The target is a bacterial plasmid maintenance system killer protein.

Target sequence: MIRSFLDKDTEAVWERKFVKKFGPDLSKTAYRKLVVLNAATTLNDLRVPPGNRLEKLVGDRAGQHSIRINDQWRICFTWDATNADDVEIADYH

Starting nanobody, numbered sequentially along the chain: QLQLVESGGGLVQAGGSMRLSCAASRNIVNYVMGWHRQAPGKQRELVAKIIFDRTFYADSVKGRFTISRDNTKNTVYLQMNSLKVEDTAVYYCAAREIGYSDPYWGQGTQVTVSS

Computed backbone of the complex, before any changes:
């Protein structure tokens, strides 16, 4: 389950509020991925659907994972037992 | 453009303490601030990071190192206690704006721990 969001824009997407930075199409797709993240009870649950492209992150994001929204955007998070923390929509270009 | 300048490195005996500072050129409230290190012949590794009031540490430094920030001075600190020879490295300050993927890096400060 999602326990926390890193930023107000990501939280606003979860609350179905308009976020100018993302626009309606990205917000809709990101929300659906957040629902998948919230429903997960293990990290391996996030390998389905395979389009999530679950990835363990490295470098300055060591200790985090991501799932893909599209070619530009990912959802980054930390995973603790059955929960996702510090959930963040991030621009990967 | 965010600029980061590390200071406080130098030579210290094993078991000693040292504090590193990282001064940022602008407000850091919406940044994930971190310390990384690179020993000779090794890859750069995360040592500690701080986001708002939450901190995260590499297992190798837990209980010995403390990261902190002072947003009013745009400065991040790394307090290093019980230093070991294995802590010898160049220490880099990193800042990544929340919602973005690319961090800013300082030029680094050398920490040398002698036995």
């Amino acid at each position: 389950m999602i326990r926390s969001f890193l930023d107000k824009d990501t939280e606003a997407v979860w609350e179905r509020k308009f976020v100018k930075k993302f626009g309606p199409d990205l917000s809709k797709t990101a929300y659906r991925k957040l629902v998948v993240l919230n429903a997960a009870t293990t990290l391996n649950d996030l390998r389905v659907p395979p389009g999530n492209r679950l990835e363990k992150l490295v470098g300055d994001r060591a200790g985090q994972h991501s799932i893909r929204i599209n070619d530009q955007w990912r959802i980054c998070f930390t995973w603790d037992a059955t929960n996702a923390d510090d959930v963040e929509i991030a621009d990967y270009h | 453009q965010l600029q980061l300048v590390e200071s406080g490195g130098g030579l210290v005996q094993a078991g000693g303490s040292m504090r590193l500072s990282c001064a940022a050129s602008r407000n850091i409230v919406n940044y994930v601030m971190g310390w990384h290190r690179q020993a000779p012949g090794k890859q750069r590794e995360l040592v500690a990071k701080i986001i708002f009031d939450r901190t995260f540490y590499a297992d190798s430094v837990k209980g010995r190192f403390t990261i902190s920030r002072d947003n009013t001075k745009n400065t991040v600190y790394l307090q290093m206690n019980s230093l070991k020879v294995e802590d010898t490295a160049v220490y880099y300050c990193a800042a990544r704006e929340i919602g973005y993927s690319d961090p800013y890096w300082g030029q680094g400060t050398q920490v040398t721990v002698s036995s």

All structures and binding effects here are computed predictions, and none has been measured.

The first mutant combines R54L in CDR2 with S101M in CDR3 and ranks far worse than the start. Binder R54 forms a salt bridge with target D86, which leucine cannot make. Binder S101 hydrogen bonds to the backbone of target D91 and rests against Y92, whereas methionine is longer and has no hydroxyl. The mutant cannot be placed reliably on the target, and either mutation could be responsible.

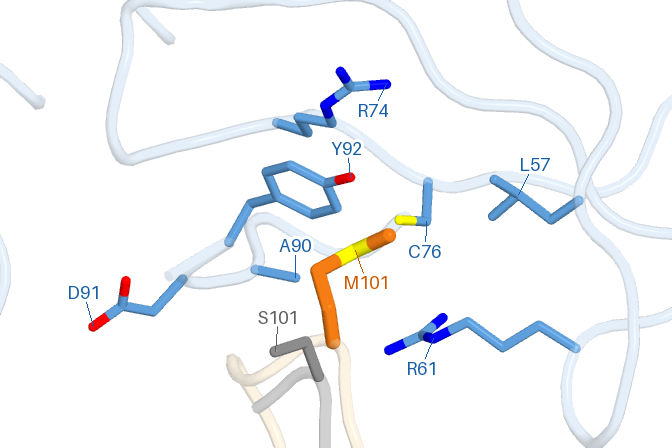
S101M near target A90, D91 and Y92, with the old side chain gray, the new one orange and target residues blue. Each close-up shows one of several predicted models, with close polar atoms joined by dashes; a bond that most other predictions lack is treated as absent in the text.

G99P, in CDR3, gives a large predicted loss. Binder G99 works through its backbone, hydrogen bonding to target E88 and to the main chain of D91. Proline has no amide hydrogen to donate, and its ring restricts the backbone. No dependable complex emerges, but the loop probably needs a conformation or a close approach that glycine allows.

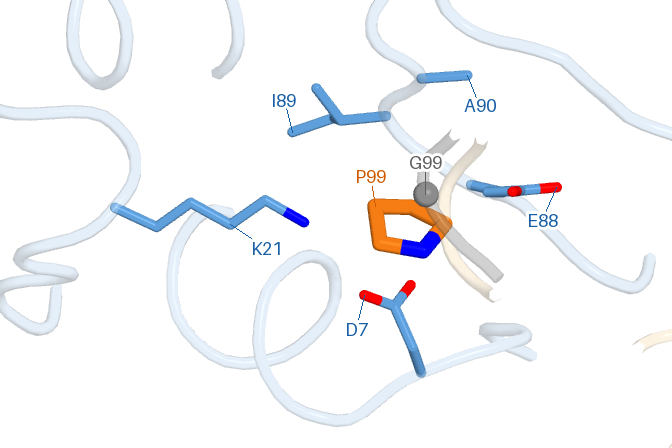
G99P overlaid on the earlier pose, with target E88, I89 and A90.

With I51F in CDR2, the ranking is essentially unchanged. Isoleucine lies against target L6, and phenylalanine keeps that hydrophobic contact, while binder R54 settles against target L6 and D86. There seems to be room for a ring here, but the added contacts bring no clear benefit, so I51 stays.

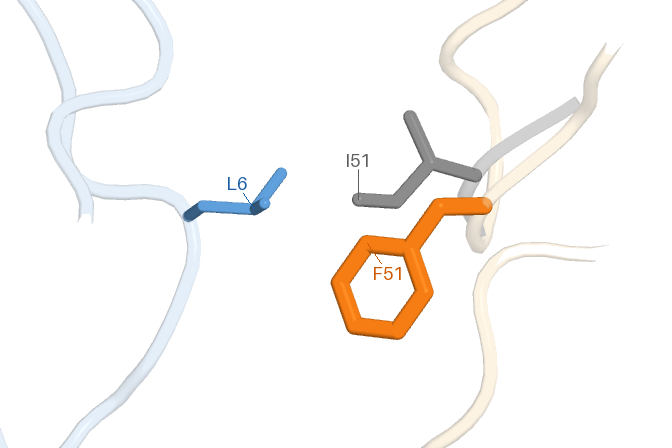
I51F beside target L6.

The CDR2 mutant R54Y is expected to be a weaker binder than the start. Tyrosine can donate a hydrogen bond, but it lacks the positive charge that pairs arginine with target D86. Losing that salt bridge is the likely cost, although the mutant's own contacts are uncertain.

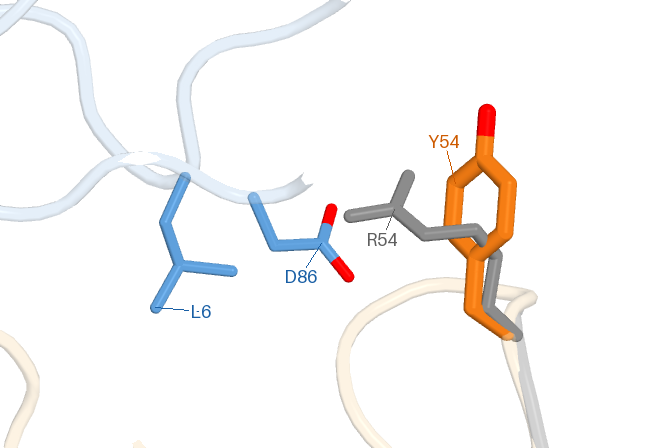
R54Y superimposed on the earlier pose, with target L6 and D86.

Pairing E97D with Y100W in CDR3 is strongly disfavored by the calculation. Binder E97 only grazes target E88, while Y100 leans on target K21 and hydrogen bonds through its backbone to R61. A shorter acid might disturb the loop, or the larger indole might fit poorly. With both changed and no trustworthy bound structure, the cause stays open.

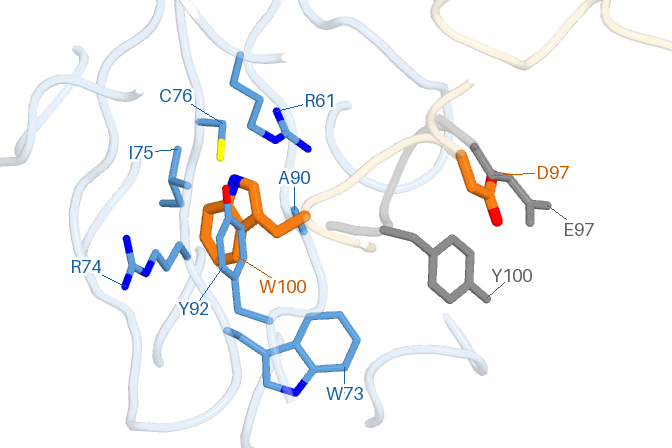
Y100W and E97D on the earlier pose, with target residues including R61, A90 and Y92.

Y100H together with S101L also ranks far worse. Histidine puts a smaller, more polar ring where tyrosine meets target K21. Leucine replaces the small serine next to target D91 and Y92 with a branched side chain that cannot hydrogen bond. The binding mode is unresolved, and although the result echoes the mutant containing S101M, neither isolates position 101.

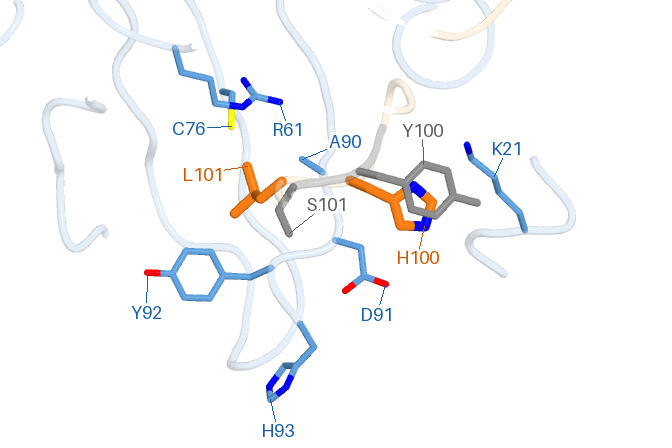
S101L and Y100H near target K21, R61, D91 and Y92.

R96K in CDR3 is expected to hurt badly. Binder R96 forms salt bridges with target D60 and E88 and lies against R61 despite their like charges. Lysine keeps the charge, yet the mutant has no well-defined placement. The site probably needs arginine's reach and its broad, flat guanidinium group, which can engage acids in different directions and stack against another arginine.

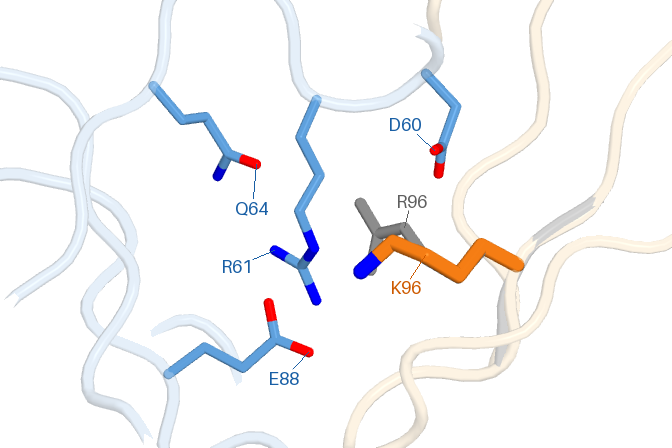
R96K laid over the earlier pose, with target D60, R61, Q64 and E88.

Further along CDR3, P103W brings a predicted loss. The binder's proline sits against target D60, and tryptophan puts a much larger, rigid ring system in its place. Where that ring would settle is unclear, but it may be too bulky for the space beside an aspartate that binder H36 and R96 also contact.

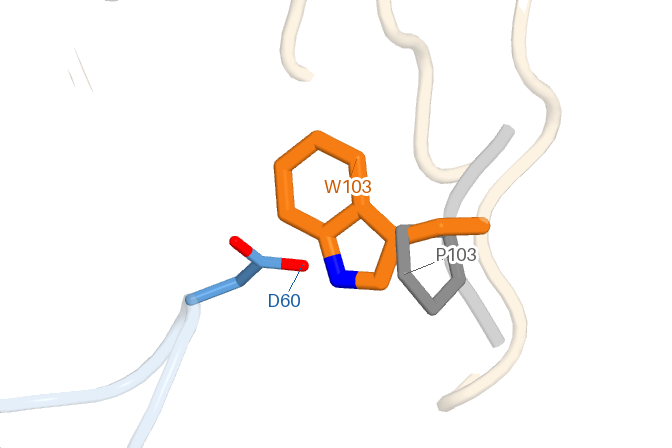
P103W next to target D60.

The calculation heavily disfavors the CDR3 double mutant G99A and Y100E. Alanine adds a methyl group where the binder backbone bonds to target E88 and D91. Glutamate replaces the ring lying on target K21 with a negative charge. No convincing complex is predicted, and this pair alone cannot show how the loss is shared.

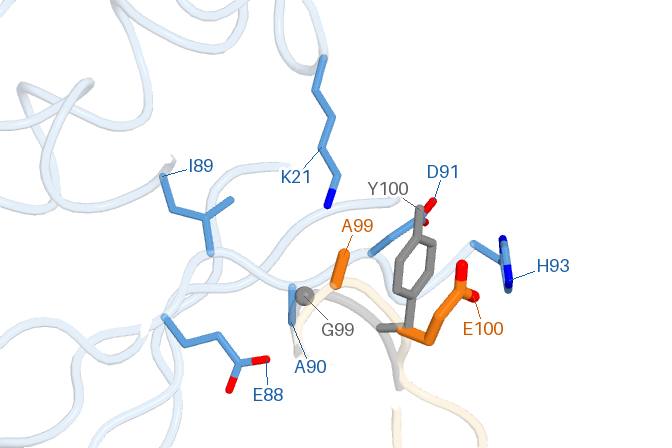
G99A and Y100E on the earlier pose, near target K21, E88, D91 and H93.

K49D, in CDR2, is expected to make a much weaker binder. The lysine donates a hydrogen bond to the backbone of target A62, which a short, negatively charged aspartate cannot replace. The mutant's position on the target is uncertain, but repulsion from nearby target D60 could add to the cost.

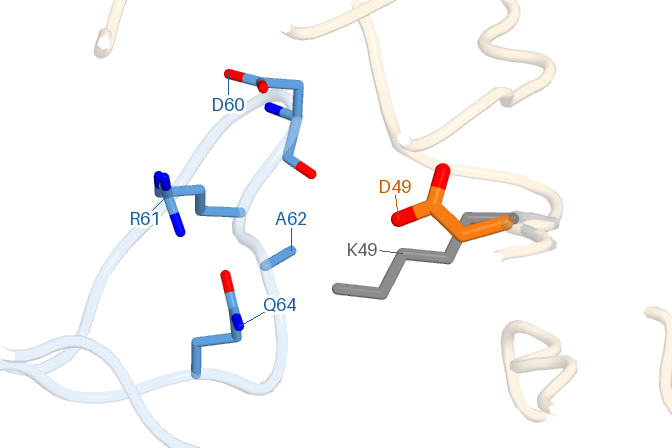
K49D overlaid on the earlier pose, with target D60, R61, A62 and Q64.

G99Y ranks far below the start, which is still the best design so far. It puts a large aromatic group where the binder's main chain approaches target E88 and D91, and no reliable arrangement results. Tyrosine retains the amide hydrogen that proline lacks, so crowding or backbone strain is a better shared explanation than a missing donor.

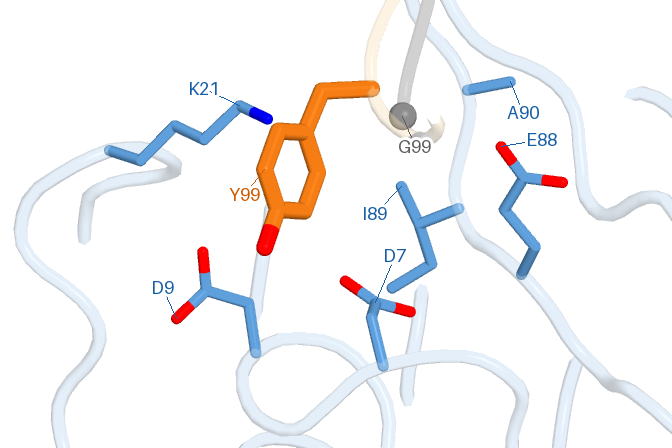
G99Y superimposed on the earlier pose, near target D7, K21, E88 and A90.

Y100D on its own gives a predicted gain and becomes the best design so far. The backbone hydrogen bond to target R61 survives, while the contact with K21 disappears and the new carboxylate sits near the like charge of target D91. These contacts do not explain the improvement. They do suggest that the aromatic ring is dispensable, and they illustrate how a backbone bond can outlast a drastic change of side chain.

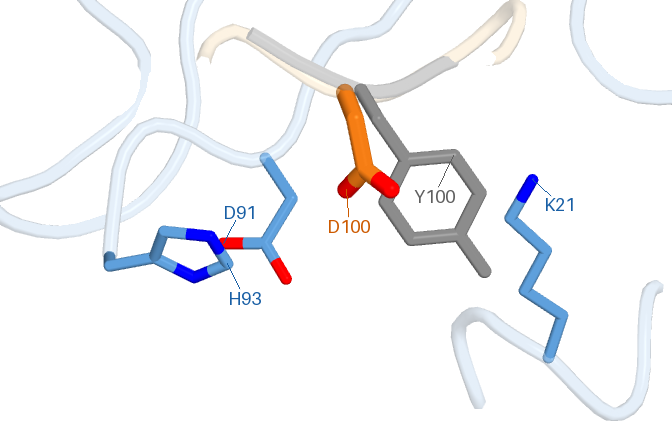
Y100D with target K21, D91 and H93.

Added to the Y100D design, G99A produces a large predicted loss. This time alanine is the only change, and a methyl group is enough to leave the complex poorly defined. Along with the proline and tyrosine results, this suggests that the backbone bonds to target E88 and D91 depend on glycine's small size or its conformational freedom.

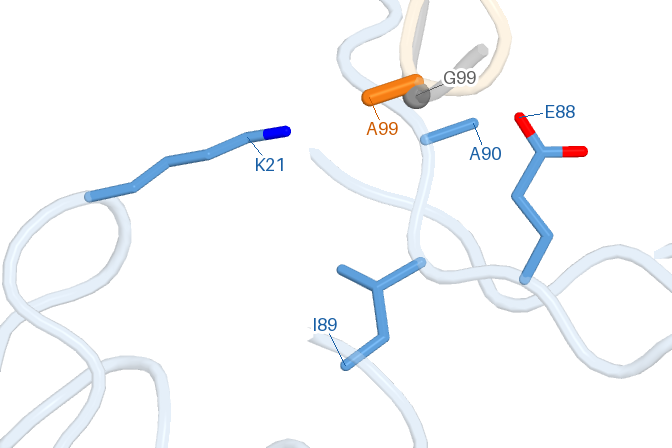
G99A laid over the earlier pose, with target K21, E88, I89 and A90.

The neighboring mutation I98K ranks far worse than the best design so far. In that design the isoleucine rests on target D7, whereas the lysine contacts L6 instead. No salt bridge with D7 appears. A branched hydrophobic side chain probably fills this spot better, and lysine may pay for shedding water without gaining a charged partner.

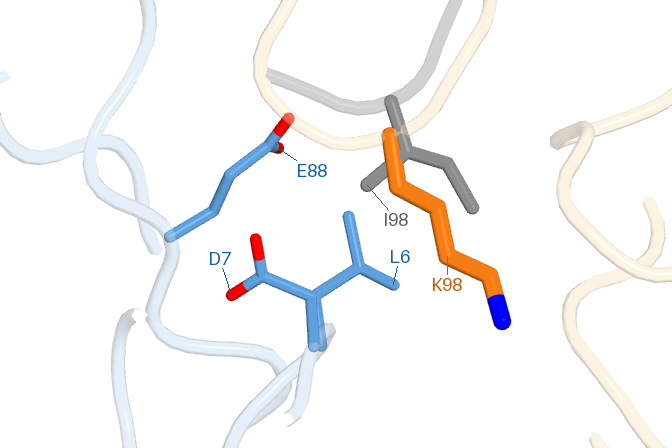
I98K among target L6, D7 and E88.

S101G is expected to weaken binding greatly. Serine pairs its main chain with that of target D91, bonds to the same backbone through its hydroxyl, and touches Y92. Glycine could in principle keep the main-chain pairing, but it loses the hydroxyl and makes the loop more flexible. Either effect could matter, and the modelled complex is too uncertain to separate them.

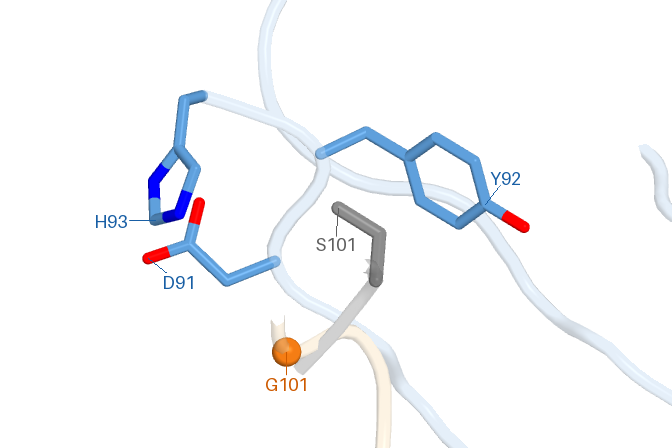
S101G on the earlier pose, with target D91, Y92 and H93.

P103L is favored by the calculation and is carried forward with Y100D. Leucine lies against target D60 as proline does, and binder D100 gains a hydrogen bond to target H93. Since tryptophan ranks worse here, simply removing proline seems insufficient. A medium-sized aliphatic side chain may fit the space while letting CDR3 adjust.

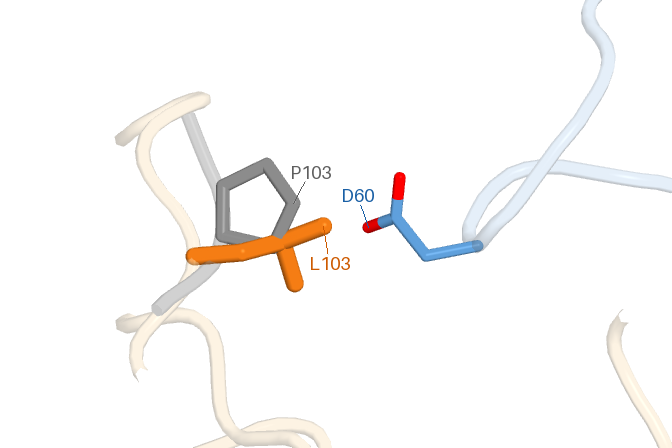
P103L beside target D60.

Adding T55I in CDR2 and D100N in CDR3 is expected to help, and both are kept. Neither threonine nor isoleucine at binder position 55 makes a lasting contact with the target. N100 retains the backbone hydrogen bond to target R61 but loses aspartate's bond to H93. Removing a negative charge near target D91 could be useful, but the contacts give no clear explanation, and neither mutation can be credited alone.

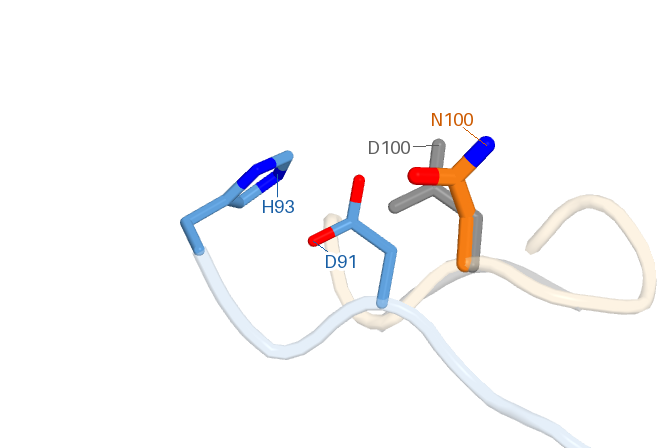
D100N with target D91 and H93.

On that background, F52Y in CDR2 with R96E in CDR3 ranks far worse. Tyrosine adds a hydroxyl to a ring that sits against target L6. Glutamate reverses the charge that pairs with target D60 and E88, presumably turning attraction into repulsion. Given the R96K result, position 96 is the likelier cause, but the mutant has no dependable bound structure and F52Y is not tested separately.

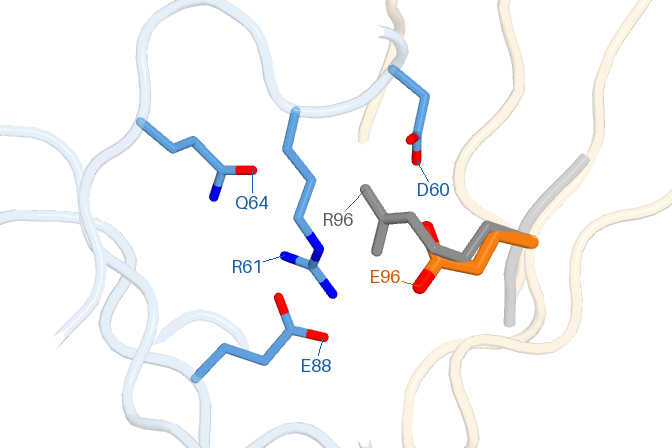
R96E overlaid on the earlier pose, with target D60, R61, Q64 and E88.

The best design overall carries T55I, Y100N (by way of Y100D) and P103L. It ranks far better than the start, and its interface is predicted with confidence.

Final sequence: QLQLVESGGGLVQAGGSMRLSCAASRNIVNYVMGWHRQAPGKQRELVAKIIFDRIFYADSVKGRFTISRDNTKNTVYLQMNSLKVEDTAVYYCAAREIGNSDLYWGQGTQVTVSS

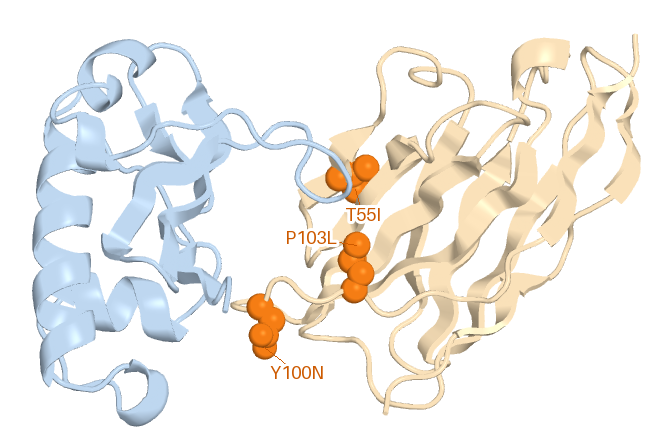
The final complex, with the target pale blue, the binder pale orange and side chains that differ from the start as orange spheres.

Against this target, the predictions favor a CDR3 that combines precise charge pairing with close backbone contact. That means arginine at binder position 96 to bridge target D60 and E88, and a hydrophobic isoleucine at 98 against target L6, D7 and E88. Glycine at 99 and serine at 101 bond to the main chain of target D91. Position 100 reaches target R61 through its backbone and does well with a small polar residue, aspartate or, alongside T55I, asparagine. Leucine is preferred at 103 against target D60, and in the final model binder D102 hydrogen bonds to target H93.

In CDR2, the favored design keeps K49 as a donor to the backbone of target D60 and A62, and R54 as the partner of target D86. Hydrophobic residues at 51 and 52 cover target L6, with isoleucine and phenylalanine about equal at 51. Binder F56 lies over target A62 and G63, while framework residues H36 and L46 contact target D60.

The predictions argue against adding a side chain at 99, removing the one at 101, placing lysine at 98 or putting tryptophan's bulk at 103. They also disfavor giving up the positive residues at 49, 54 and 96, and at 96 even lysine is expected to be a poor substitute for arginine.